The target was a Nudix hydrolase domain-containing protein from Candidatus Woesearchaeota.

Target sequence: MRRSVAVIIHDKGKVLFVRRSKFRKSLPGVWSLPAETIVEKEPISDAAERCAWHELGLKIKMGDLVDELQKDNGERLFFVTASIVEGEPRINTDEIEKICWAAPRDFLNDFKDKDNDLGDGLLHLKERLINIIPKN

Starting nanobody, numbered sequentially along its chain: EVQLVESGGGLVQAGGSLRLSCVASGITISDHFNAWYRQPPGNERDWVATIFDDKTRYADSVKGRFTVSRDNAKNTLYLQMNSLEPEDTATYYCWDFRHKIWGQGTLVTVSS

Here is the predicted structure of the unmutated complex.
Amino acid sequence: MRRSVAVIIHDKGKVLFVRRSKFRKSLPGVWSLPAETIVEKEPISDAAERCAWHELGLKIKMGDLVDELQKDNGERLFFVTASIVEGEPRINTDEIEKICWAAPRDFLNDFKDKDNDLGDGLLHLKERLINIIPKN
Amino acid sequence: EVQLVESGGGLVQAGGSLRLSCVASGITISDHFNAWYRQPPGNERDWVATIFDDKTRYADSVKGRFTVSRDNAKNTLYLQMNSLEPEDTATYYCWDFRHKIWGQGTLVTVSS
Repeated sequence: MRRSVAVIIHDKGKVLFVRRSKFRKSLPGVWSLPAETIVEKEPISDAAERCAWHELGLKIKMGDLVDELQKDNGERLFFVTASIVEGEPRINTDEIEKICWAAPRDFLNDFKDKDNDLGDGLLHLKERLINIIPKN
Repeated sequence: EVQLVESGGGLVQAGGSLRLSCVASGITISDHFNAWYRQPPGNERDWVATIFDDKTRYADSVKGRFTVSRDNAKNTLYLQMNSLEPEDTATYYCWDFRHKIWGQGTLVTVSS
């Protein structure tokens, strides 16, 4: 069925979070991971790399597939790790209004009891995000 | 009007070669992800190759035989197909990820 990838872009123990534009038709103004639709049978790594480039102007290399979520709307969301190969992240689309580097523990603490401000992917991962990335 | 138009398909014997072209009009395809897909008769559409900047990636079944390239001056995506096998028989489509459009397809038939 329809498939998507959410990309856990990490660097030095921090993860890159994005806030969706308040003018989006779905999940306006919520914080999420960068995400992209997988076109038919393309490799998940292509979709992840395209996501980072289109949304953030960033070249990445995909690491591991670490989780998946079957959403109520029939969509399957894959979670992959990724490291930066080239560039500095910047807002590169009008679909995103903010970006934030944060250690997952700090980010989750800042949004404690604010589940309405988080997208489905982040709600699904929660504390597990702390253990997914290298602590180096 | 925004269009992708494939050409270069046809009948070829196994071991032969073909070069497919995909001409874009109404959009510029440089600096974008572009891909070739193929649909074998009676089957789902499969990914073949992707190009982004100078980087290329290929499905295992075509690696070493197919080469994707792009000519920015002609706004054209190419697929060079060598050492063709009957299993390569399909309608080949180009796809532009930014504008989310397919071409109409070009049929390649490889006879044994």

All structures and outcomes described here were computational predictions, and none was confirmed by experiment.

## Trial 1: F97Y

The first substitution, F97Y, added a hydroxyl to Phe97 in the binder's CDR3, a residue that lay against target Val39, Glu42 and Arg50. It was predicted to strengthen binding, and the variant became the working design. Tyr97 kept these contacts and formed a hydrogen bond to Glu42, while binder His32 gained contact with target Arg50 and Trp53. Tyrosine probably suited this site because it offered the carboxylate a donor without sacrificing ring packing.

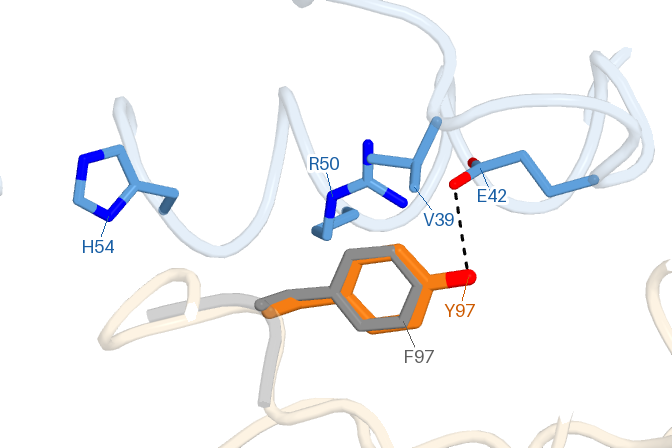
F97Y, with the old side chain in gray, the new one in orange, and target Val39, Glu42, Arg50 and His54 in blue. Only one of the repeated predictions is pictured each time, with dashes for its possible hydrogen bonds; the description keeps to bonds found in a majority of the models.

## Trial 2: R57H and R98F

R57H replaced a CDR2 arginine that formed salt bridges with target Asp46 and Glu49, and R98F replaced a CDR3 arginine with no consistent target contact. Predicted affinity was far lower than that of the working design. The complex could not be modelled reliably, and although the loss of the salt bridges was a plausible cause, the two effects could not be separated.

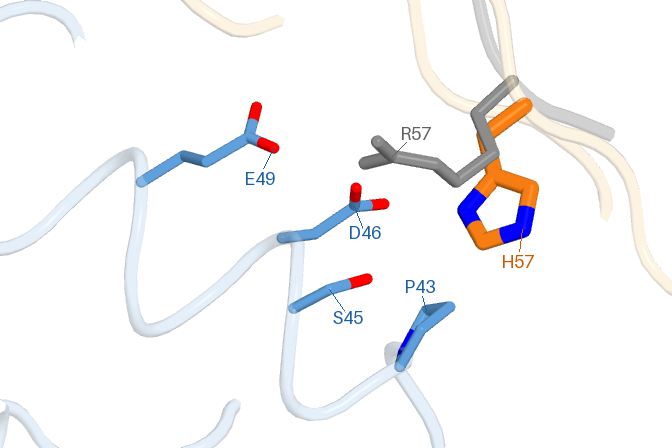
R57H beside target Pro43, Ser45, Asp46 and Glu49.

## Trial 3: F33G and R57L

In CDR1, F33G removed a ring that rested on Glu49, Arg50 and Trp53 of a target helix, while R57L put a hydrocarbon side chain where arginine had paired with target Asp46 and Glu49. Together they were predicted to impair binding severely. No dependable binding mode emerged, which could have reflected lost packing, lost charge or both.

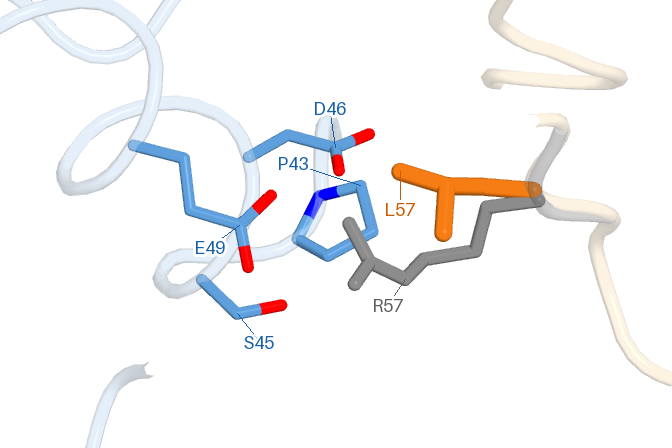
R57L overlaid on the working design's pose, near target Ser45, Asp46 and Glu49.

## Trial 4: R57K

R57K exchanged the binder's arginine for lysine, retaining a positive charge opposite target Asp46 and Glu49. The substitution was predicted to be very harmful and left the binder's placement uncertain. Charge alone thus appeared insufficient. Arginine reaches further than lysine, and its flat guanidinium group may have been needed to engage both carboxylates at once.

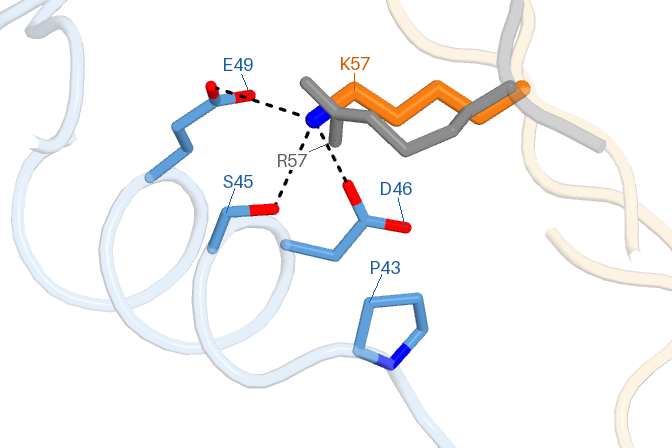
R57K with target Pro43, Ser45, Asp46 and Glu49.

## Trial 5: R57H

R57H was next made alone, placing an imidazole ring where the binder's arginine had bridged target Asp46 and Glu49. Predicted affinity fell steeply, and no reliable complex was obtained. Histidine, being shorter and mostly neutral, probably could not serve both acids. A large loss like that in trial 2 therefore did not require R98F.

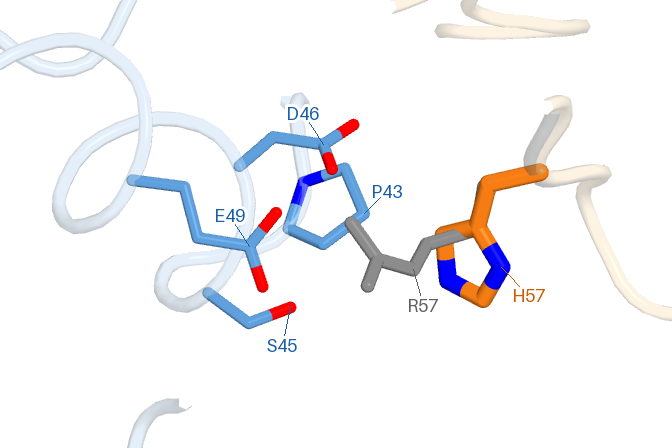
R57H superimposed on the working design's pose, beside target Ser45, Asp46 and Glu49.

## Trial 6: F33P and R57A

F33P replaced the binder ring lying on target Glu49, Arg50 and Trp53, and R57A truncated the partner of target Asp46 and Glu49. The pair was predicted to weaken binding greatly, and the new contacts could not be established. Neither small side chain was likely to reproduce the old interactions, and proline may also have distorted CDR1, but their separate contributions were unknown.

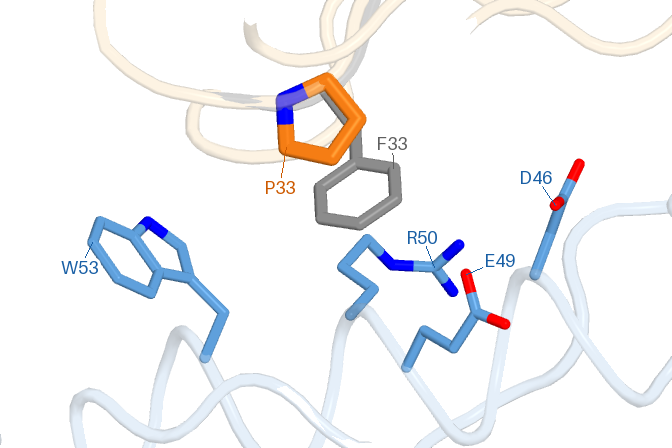
F33P laid onto the working design's pose, with target Asp46, Glu49, Arg50 and Trp53.

## Trial 7: H32Q and D53E

H32Q altered a CDR1 residue in contact with target Arg50 and Trp53, while D53E lengthened a CDR2 acid paired with target Lys59. Predicted affinity was higher, and both substitutions entered the working design. Gln32 only grazed target His54, Glu53 preserved the salt bridge to Lys59, and binder Arg98 came to rest against His54. The longer acid may have reached the lysine more comfortably, or glutamine may have let CDR3 settle closer, but neither substitution was tested alone.

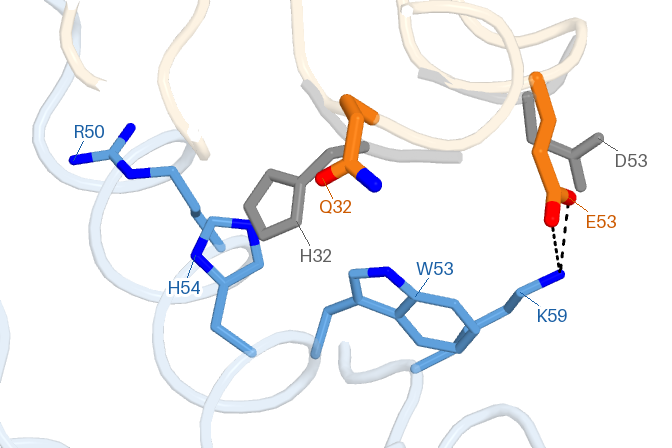
H32Q and D53E with target Arg50, Trp53, His54 and Lys59.

## Trial 8: T50Y and R57Y

T50Y and R57Y introduced two aromatic rings into CDR2, where Thr50 had been hydrogen-bonded to target Asp46 and Arg57 had paired with the same acid and Glu49. This combination was predicted to be highly harmful. The binder found no well-defined position, possibly because the rings crowded the helix while removing a complementary charge. The share due to T50Y remained unresolved.

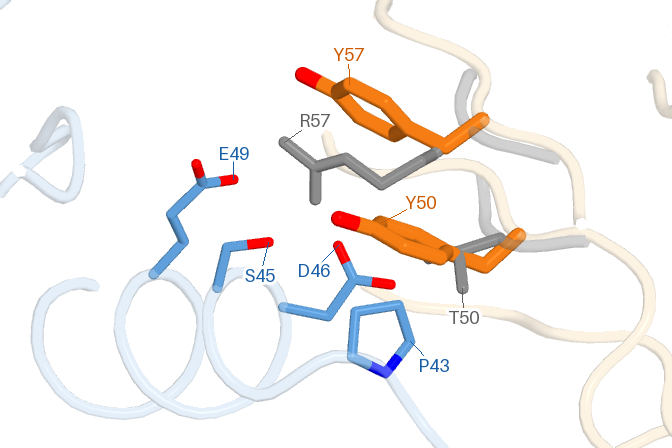
T50Y and R57Y overlaid on the working design's pose, near target Ser45, Asp46 and Glu49.

## Trial 9: Y97F

Y97F reversed the first substitution, at a binder tyrosine that touched target Val39, Glu42 and Arg50 and donated a hydrogen bond to Glu42. The reversion was predicted to weaken binding sharply. Phe97 retained the packing but not the hydrogen bond. Elsewhere, binder Arg98 lost contact with target His54, and binder Arg57 gained a hydrogen bond to target Ser45. Taken with trial 1, this pointed to the hydroxyl as a valuable feature.

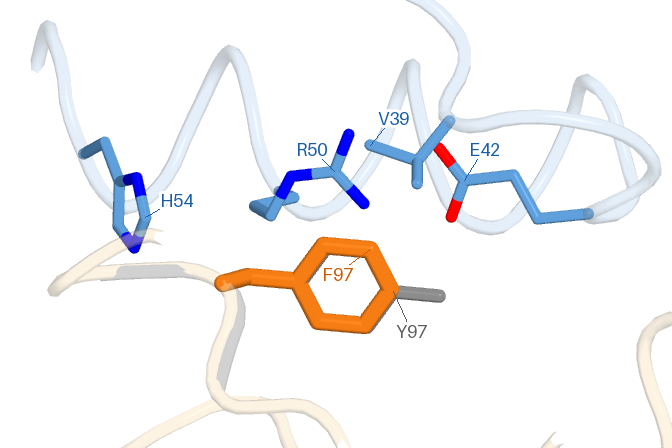
Y97F among target Val39, Glu42, Arg50 and His54.

## Trial 10: D31S and R57Q

D31S changed a CDR1 residue that only brushed target Trp53, and R57Q set a neutral amide in place of the arginine bridging target Asp46 and Glu49. Much lower affinity was predicted, with no trustworthy arrangement of the two chains. Glutamine cannot form salt bridges, which offered one explanation, though an effect of D31S could not be excluded.

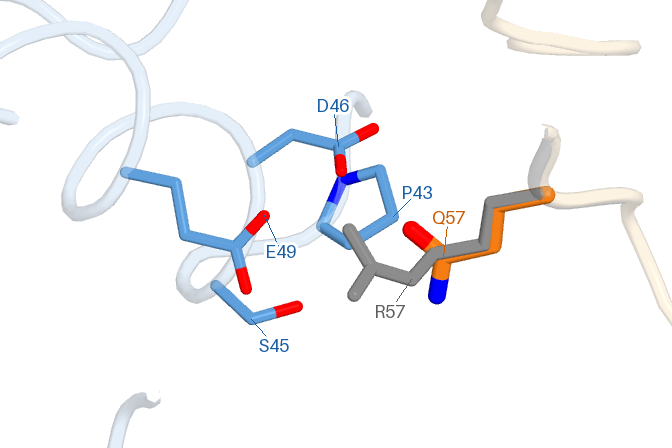
R57Q placed on the working design's pose, beside target Ser45, Asp46 and Glu49.

## Trial 11: R57Q

R57Q was then applied by itself to the binder's partner for target Asp46 and Glu49. It was predicted to impair binding severely, and the geometry of the complex was again uncertain. A neutral hydrogen-bond donor seemed a poor substitute for arginine, whether the binder carried Asp31 or Ser31.

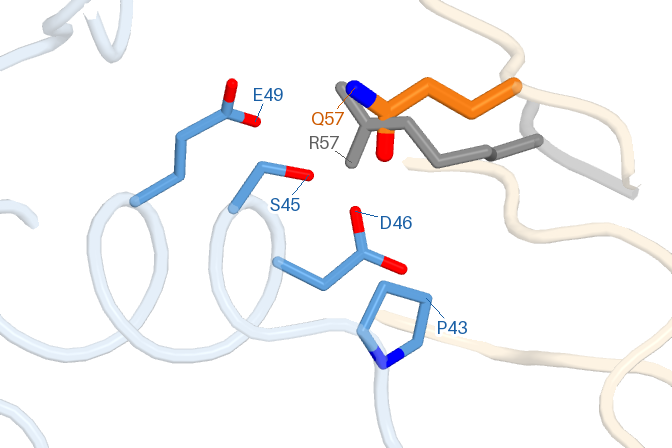
R57Q near target Pro43, Ser45, Asp46 and Glu49.

## Trial 12: F33W

F33W enlarged the CDR1 ring that sat against target Glu49, Arg50 and Trp53. The substitution was predicted to improve binding and was carried forward. Trp33 contacted target Asp46, Glu49 and Arg50, giving up Trp53, and binder Arg57 gained a hydrogen bond to target Ser45. The broader indole probably covered this stretch of helix better and may have steadied the arginine that engaged the same acids.

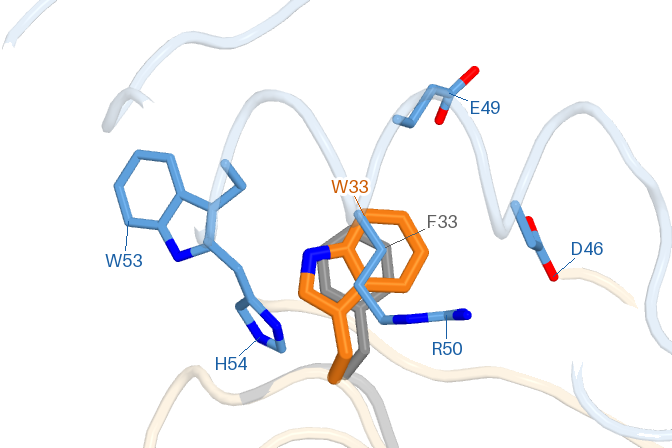
F33W with target Asp46, Glu49, Arg50, Trp53 and His54.

## Trial 13: R98N

R98N shortened the CDR3 side chain that leaned on target His54. Predicted affinity dropped far below that of the working design. Asn98 made no persistent target contact, and binder Phe52 lost its packing against target Lys59. Asparagine was presumably too short to reach His54, which may have loosened this end of the interface.

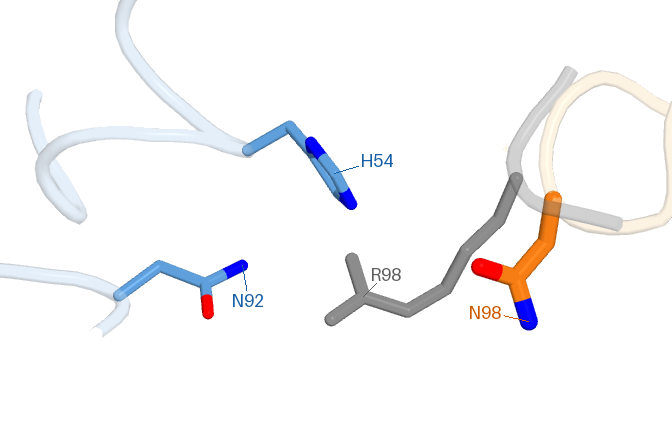
R98N with target His54 and Asn92.

## Trial 14: R57H and Y97F

R57H replaced the binder arginine engaging target Ser45, Asp46 and Glu49, and Y97F removed the hydroxyl bonded to target Glu42. The two were predicted to be very harmful together. His57 touched Asp46 and hydrogen-bonded to it but formed no salt bridge, and Phe97 kept only its packing. In the binder's framework, Tyr37 gained contact with target Glu40, whereas Glu44 and Arg45 lost their salt bridges to target Lys41 and Glu40, respectively. The depleted polar network probably explained the result, consistent with the earlier losses from each substitution alone.

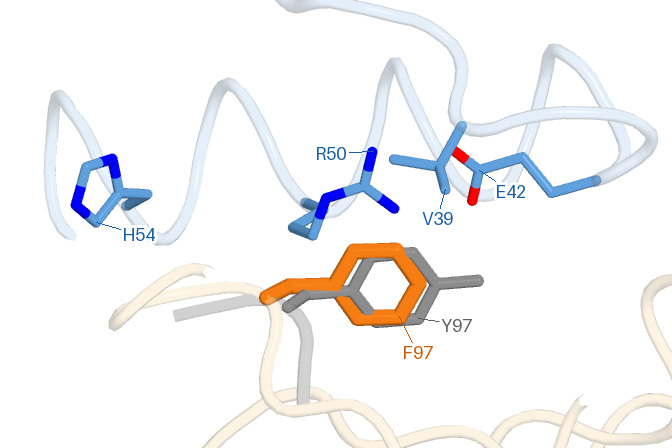
Y97F beside target Val39, Glu42, Arg50 and His54.

## Trial 15: W33E

W33E put a carboxylate in place of the binder indole covering target Asp46, Glu49 and Arg50. It was predicted to weaken binding greatly, and no convincing complex was found. Glutamate likely forfeited the broad packing surface while bringing negative charge close to two target acids.

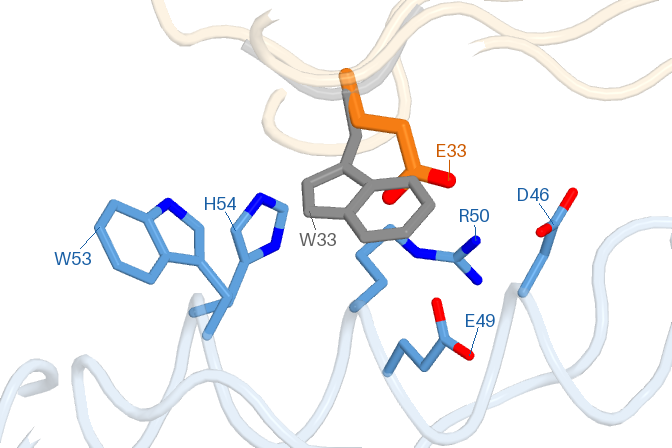
W33E overlaid on the working design's pose, near target Asp46, Glu49, Arg50 and Trp53.

## Trial 16: E53Y

E53Y exchanged the CDR2 acid paired with target Lys59 for a neutral aromatic residue. Predicted affinity was much lower, and the binder could not be placed with confidence. Since both aspartate and glutamate had supported the salt bridge, loss of charge was a likely cause, although the added bulk may have contributed.

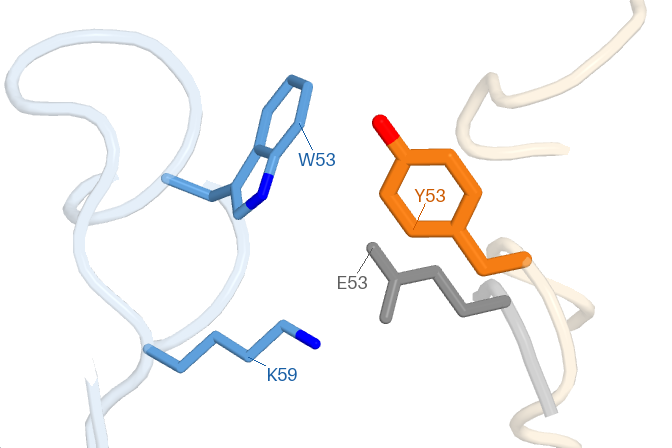
E53Y with target Trp53 and Lys59.

## Trial 17: R57S

R57S left a small polar side chain where the binder's arginine had engaged target Ser45, Asp46 and Glu49. It was predicted to impair binding severely and was not retained. Ser57 made only a hydrogen bond to target Asp46, while binder Thr50 and Trp102 lost packing against target Asp46 and Glu40, respectively. Serine apparently lacked both the reach and the charge that this acidic patch favored.

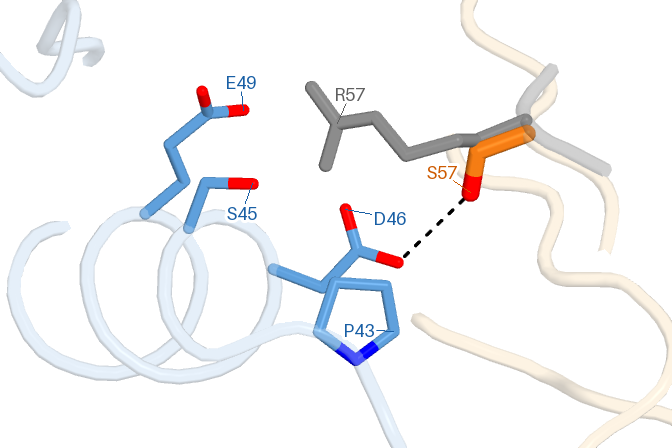
R57S beside target Pro43, Ser45, Asp46 and Glu49.

## The final design and the target's preferences

The best design carried H32Q, F33W, D53E and F97Y. Its interface was modelled with confidence, and its predicted affinity was far higher than that of the starting nanobody.

Final sequence: EVQLVESGGGLVQAGGSLRLSCVASGITISDQWNAWYRQPPGNERDWVATIFEDKTRYADSVKGRFTVSRDNAKNTLYLQMNSLEPEDTATYYCWDYRHKIWGQGTLVTVSS

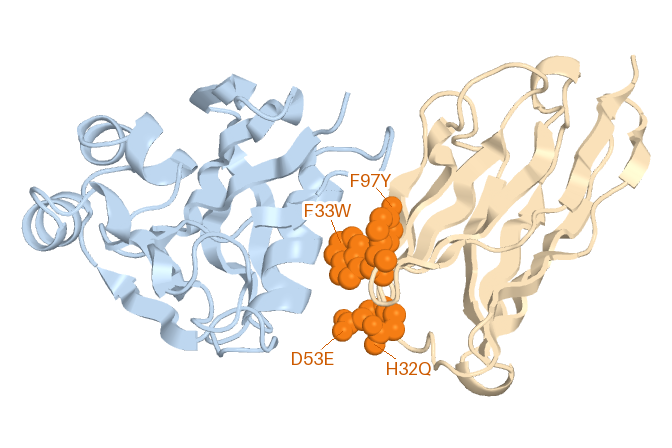
The final complex, with the target in pale blue, the binder in pale orange, and side chains that differ from the start as orange spheres.

The predictions most consistently favored arginine at binder position 57, facing target Ser45, Asp46 and Glu49. They also favored tryptophan at 33 to cover the same helix, tyrosine at 97 to combine packing with a hydrogen bond to target Glu42, an acid at 53 for target Lys59, and the long arginine at 98 against target His54. Gln32 and Glu53 were shown to be preferable to the original residues only as a pair.

Other binder contacts were present but not tested individually. Thr50, Phe52 and Lys55 met target Asp46, Trp53 and Glu49, respectively, while Trp95 and the framework residues Tyr37, Glu44 to Trp47 and Trp102 held the target loop from Val39 to Pro43. The predictions argued against replacing binder Arg57, even with lysine, and against placing glutamate at 33, tyrosine at 53, phenylalanine at 97 or asparagine at 98.